Side-chain replacements in a nanobody against a YbjN domain-containing protein

The target was a YbjN domain-containing protein from Actinomycetota, possibly a single domain of the full protein. Its site combined aromatic residues on strands, loops rich in charged side chains, and a largely hydrophobic helical patch. Nothing was measured in a laboratory: all structures and binding outcomes were computed.

Target sequence: MSDALDPAQLAELERSIDGWLAELLNEYDHIAAVDRDEGDVIRWYVRMIGEEKDFTTVWMTLGQRTLRYETYVMPAPEENERALYENLLRRNEKLTGVHFSIGGEDAVFLRGEMATHLVDKDDIDRILGTVYATVEQCFRSLLAIGFASKFSGN

Starting nanobody sequence: QVQLVESGGGVVQTGDSLMLSCTVSGHTSNIYVMGWFRQTPRKQREFVAAIYVKYGITIYGNSVKGRFTVSRDNAKNMVYLRMNSLKPEDTAVYFCAVERGEIGPYFEPAAYDYWGQGTQVTVSS

Residues were numbered sequentially along each chain, without an antibody numbering scheme. Each candidate was made from the best design so far, called the parent sequence, and every replacement was in the binder.

The first candidate changed A to K at position 110, in CDR3, where alanine had no steady target contact. The replacement boosted predicted affinity and was carried forward. Lysine made no steady contact either, so the contacts did not explain the gain.

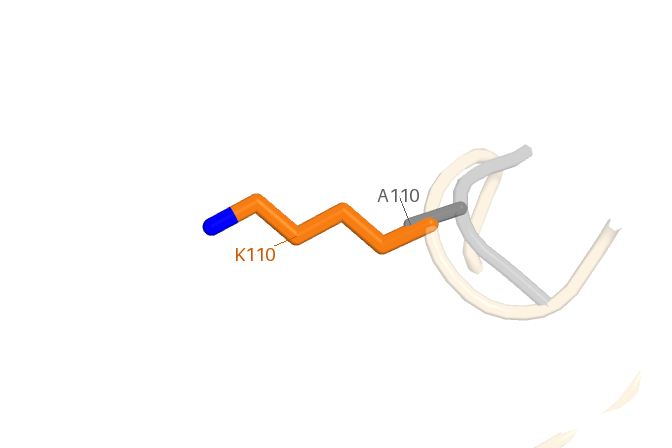
A to K at position 110, with the old side chain gray and the new one orange; target residues, blue in close-ups, are too distant to appear. These views use one predicted model apiece and draw its polar contacts as dashes; the discussion ignores those that don't recur across predictions.

The next candidate combined Y to F at position 52, G to D at 56 and T to W at 58, in CDR2, with F to N at 107, in CDR3. Binder Y52 had hydrogen-bonded to target Y72, G56 had grazed target K150, T58 had hydrogen-bonded to that lysine, and F107 had rested against target G104, E105 and F109. Against the parent sequence, this was predicted to be a far poorer binder. It could not be placed reliably on the target. Lost hydrogen bonds and lost aromatic packing were both plausible causes.

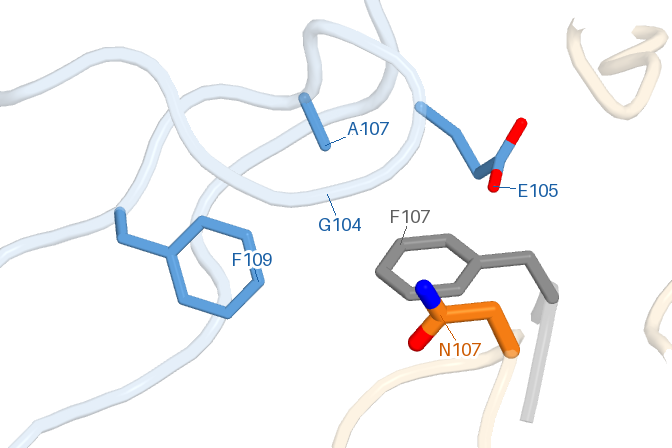
F to N at position 107, with target G104, E105, A107 and F109.

Then came I to L at position 59, G to P at 101, E to D at 102 and Y to W at 106. Binder I59 and Y106 had flanked target P75, G101 had brushed target F55, and E102 had formed a salt bridge with target K53 while touching F55, T57 and Y72. Modelled binding was essentially unaffected, and the parent stayed. The shorter D102 lost the salt bridge, while binder Y52 shifted from target Y72 to D54 and F139, perhaps compensating.

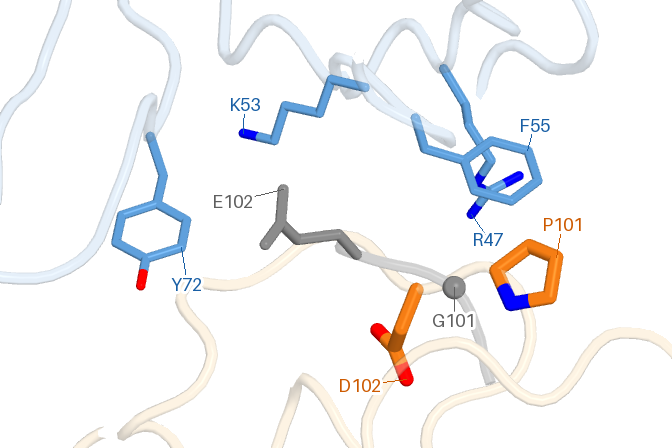
E to D at position 102 and G to P at 101, with target R47, K53, F55 and Y72.

Another candidate joined E to D at position 102 with I to L at 103 and F to Y at 107. The old residues had, respectively, paired with target K53, made a backbone hydrogen bond to target W59, and packed against target G104, E105 and F109. These replacements compromised predicted affinity and were dropped. Those contacts survived and L103 reached target Y45, but D102 lost target Y72. The shorter acid or the added hydroxyl at 107 may have been responsible.

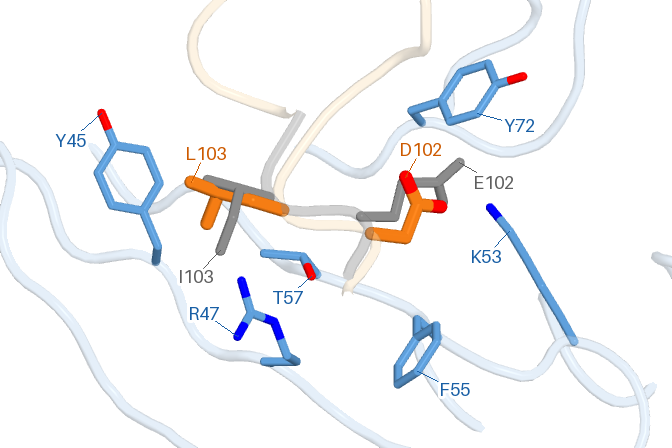
E to D at position 102 and I to L at 103, with target Y45, K53, F55 and Y72.

Y to F at position 55 was tried with I to W at 59, I to Y at 103 and Y to W at 106. Binder Y55 had lain against target F139 and F151, I59 and Y106 against target P75, and I103 had bonded to target W59. The prediction was a much poorer binder. Y103 reached target D35, Y45 and R47 but lost the backbone bond, and binder Y52 left target Y72. The added bulk may have displaced the loops.

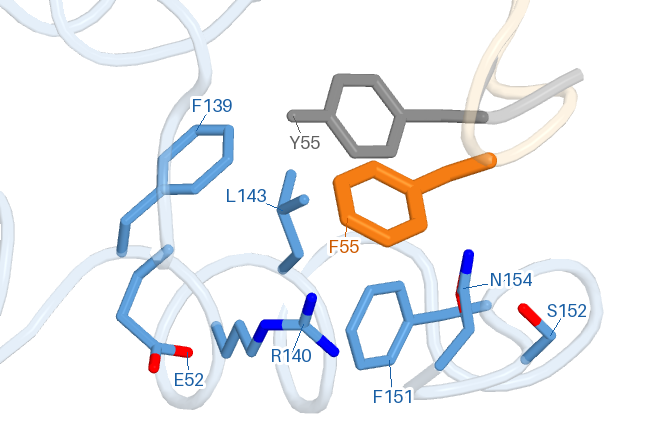
Y to F at position 55, with target F139, R140, L143 and F151.

R to L at position 100 was examined alone, at a CDR3 residue that only skimmed target F55. Computed binding was about the same, and the parent was retained. Leucine skimmed the same ring, suggesting that the charge mattered little here.

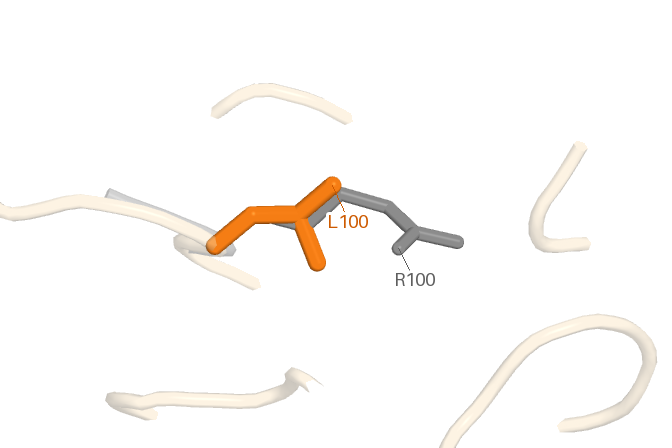
R to L at position 100, with no target residue near enough to draw.

The following candidate carried K to N at position 54, I to W at 59 and F to R at 107. Binder K54 had formed a salt bridge with target D54, I59 had touched target P75, and F107 had covered the patch around target F109. The replacements severely compromised predicted affinity, and no dependable binding arrangement emerged. Removing a charge pair or putting a charge on a nonpolar surface could each have contributed.

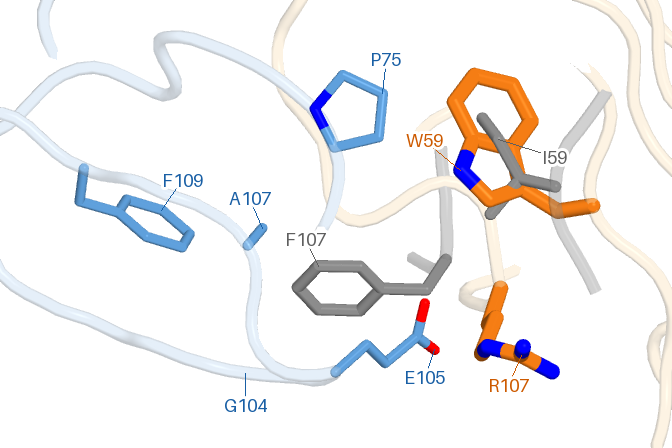
F to R at position 107 and I to W at 59, with target P75, G104, E105 and F109.

Next, I to Y at position 57 accompanied E to D at 102 and F to Y at 107. Binder I57 had packed against target L143 and F147, with E102 at target K53 and F107 at target F109. This candidate was predicted to bind far worse than the parent sequence. Y57 moved toward target K150 and F151, D102 lost the salt bridge, and Y107 kept the old packing. The same replacements at 102 and 107 had now appeared together in two losses, casting suspicion on the pair without isolating either.

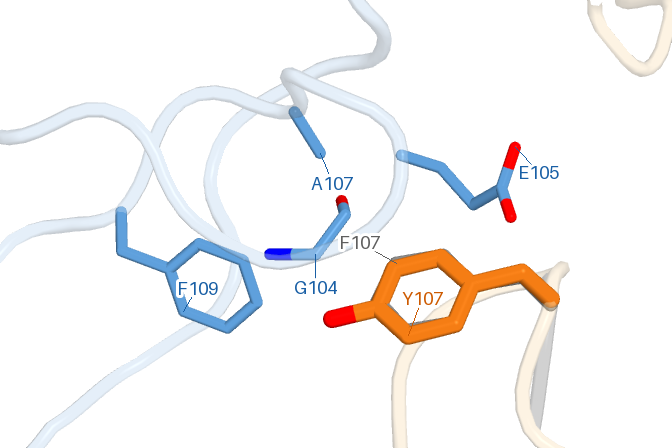
F to Y at position 107, with target G104, E105, A107 and F109.

T to P at position 58 altered the CDR2 residue that hydrogen-bonded to target K150. Modelled binding was diminished, and the parent stayed. Proline, lacking a hydroxyl, merely packed against that lysine. Binder N62 gained a backbone hydrogen bond to target E105, apparently too little to offset the loss in this parent.

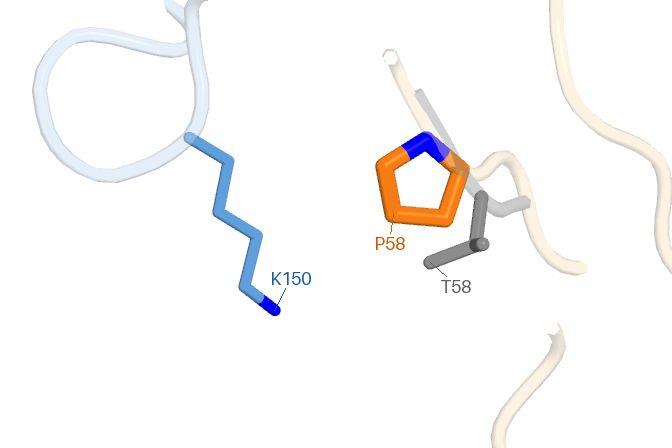
T to P at position 58, with target K150.

F to V at position 107 exchanged the ring lying against target G104, E105 and F109 for a small branched group. This single replacement sharply reduced predicted affinity and left no trustworthy placement. Hydrophobic character alone seemed insufficient without the ring's reach and flat face.

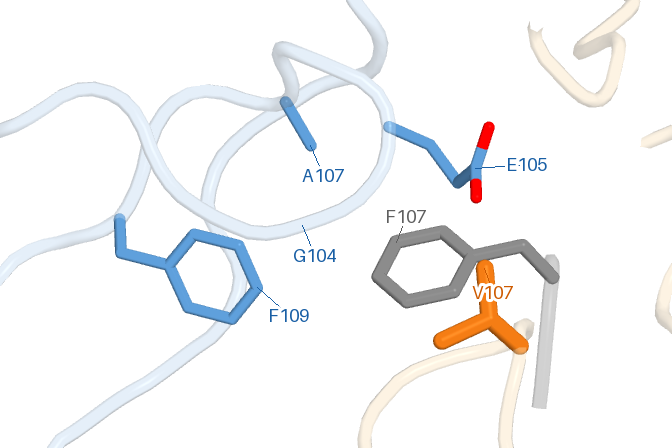
F to V at position 107, with target G104, E105, A107 and F109.

Y to E at position 52 came with I to L at 103 and G to A at 104. Binder Y52 had contacted target Y72 and P75, while binder I103 had bonded to target W59 and binder G104 had grazed it. The result was predicted to be a better binder and became the parent sequence. L103 kept the backbone bond and added packing against target Y45, and A104 settled on target W59. The new glutamate had no steady contact, but binder K54 and Y55 gained hydrogen bonds to the backbone of target E51 and E52. Closer CDR3 packing, a resettled CDR2, or both may have helped.

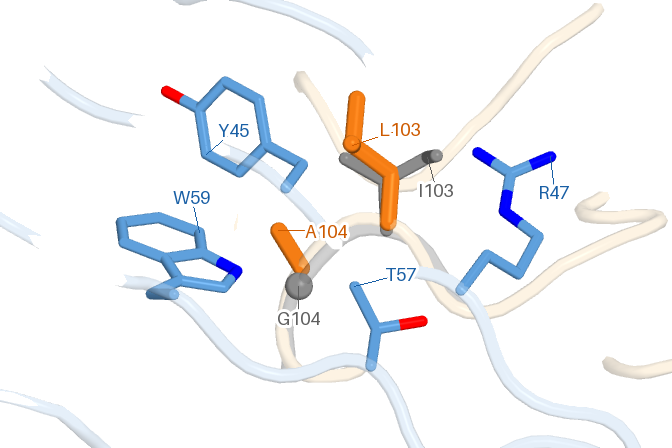
I to L at position 103 and G to A at 104, with target Y45, R47, T57 and W59.

That parent received Y to R at position 32, in CDR1, with I to H at 59, G to S at 101 and Y to F at 106. Binder Y32 had packed against target D54 and F55, G101 had brushed target F55, and I59 and Y106 had met target P75. Predicted affinity fell steeply. R32 lost target D54, H59 scarcely reached target P75, and the recently gained CDR2 hydrogen bonds vanished. New packing on target R47 and E105 apparently could not compensate.

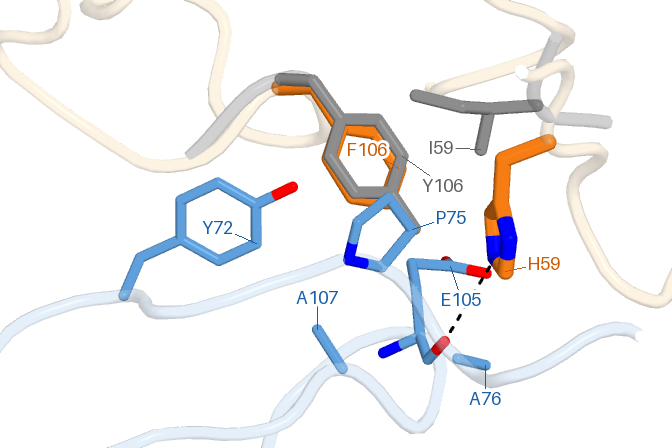
Y to F at position 106 and I to H at 59, with target Y72, P75, A76 and E105.

K to R at position 54 was combined with Y to H at 55 and E to T at 102. Binder K54 and Y55 had held the backbone of target E51 and E52, and E102 had paired with target K53. Against the parent, this was expected to be a poorer binder. Those interactions disappeared, and R54, though still paired with target D54, approached the like charge of target R140. Lost polar bonds and repulsion were both possible reasons.

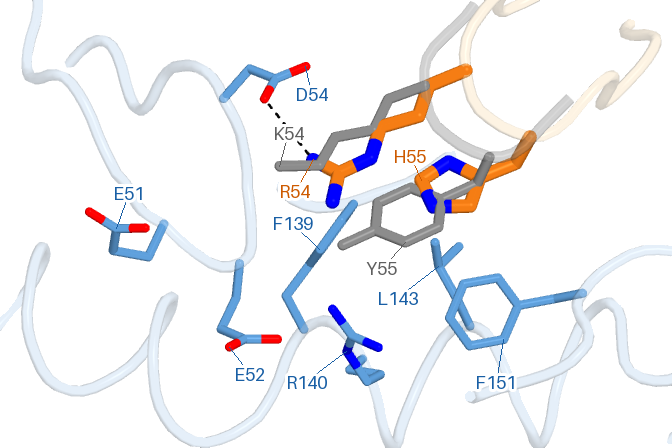
Y to H at position 55 and K to R at 54, with target E51, E52, D54, F139 and R140.

F to A at position 107 was then examined, again at the contact with target G104, E105 and F109. Computed binding was greatly diminished, and the binder found no convincing position. A methyl group presumably left the patch uncovered.

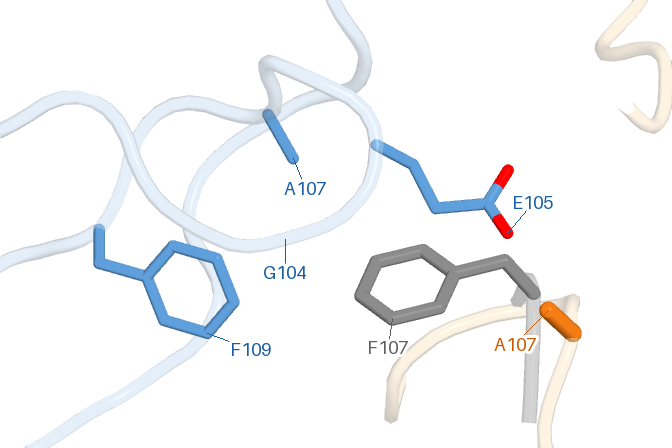
F to A at position 107, with target G104, E105, A107 and F109.

Another candidate brought together M to L at position 34, T to P at 58, E to A at 99 and R to L at 100. Binder M34 and E99 had no steady target contact, R100 skimmed target F55, and T58 now only grazed target E78, F147 and K150. The replacements boosted predicted affinity and were kept. P58 packed against target K150, and binder framework residue N62 hydrogen-bonded to target E105 and D106. Proline may have cost less now that threonine had no hydrogen bond to lose, but no single replacement could be credited.

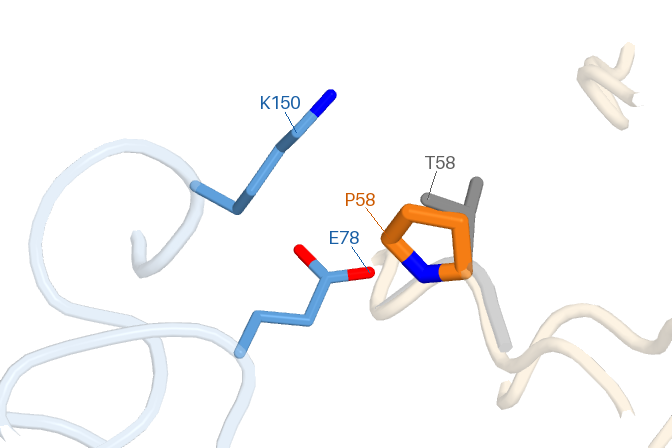
T to P at position 58, with target E78 and K150.

This candidate was the best overall, with a confidently modelled interface and far better predicted binding than the start. It carried L34, E52, P58, A99, L100, L103, A104 and K110. In this complex, binder K110 formed a salt bridge with target D37 and a hydrogen bond to target Y45.

Final sequence: QVQLVESGGGVVQTGDSLMLSCTVSGHTSNIYVLGWFRQTPRKQREFVAAIEVKYGIPIYGNSVKGRFTVSRDNAKNMVYLRMNSLKPEDTAVYFCAVALGELAPYFEPKAYDYWGQGTQVTVSS

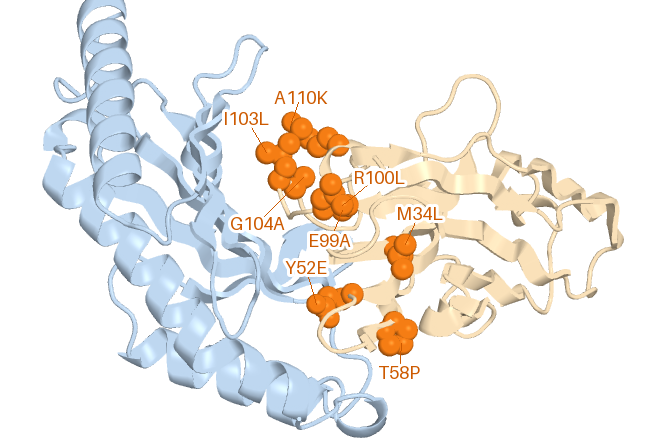
The whole final complex, with the target pale blue, the binder pale orange and side chains that differ from the start as orange spheres.

The predictions most clearly favored phenylalanine at binder position 107, against target G104, E105 and F109. Small side chains there were very costly, and every candidate with a polar or charged one also lost ground. Evidence from combined replacements favored modest nonpolar side chains at 103 and 104, against target Y45 and W59, with the backbone bond from 103 intact.

The favored interface also kept binder K54 paired with target D54, Y55 between the target's acidic loop and helical patch, and E102 paired with target K53, although aspartate was tolerated there once. Aromatic Y32 and Y106 and aliphatic I57 and I59 supplied further packing from the binder, whereas its tyrosine at 52 was dispensable. The predictions disfavored adding several bulky rings at once or giving up the CDR2 hydrogen bonds to the target backbone.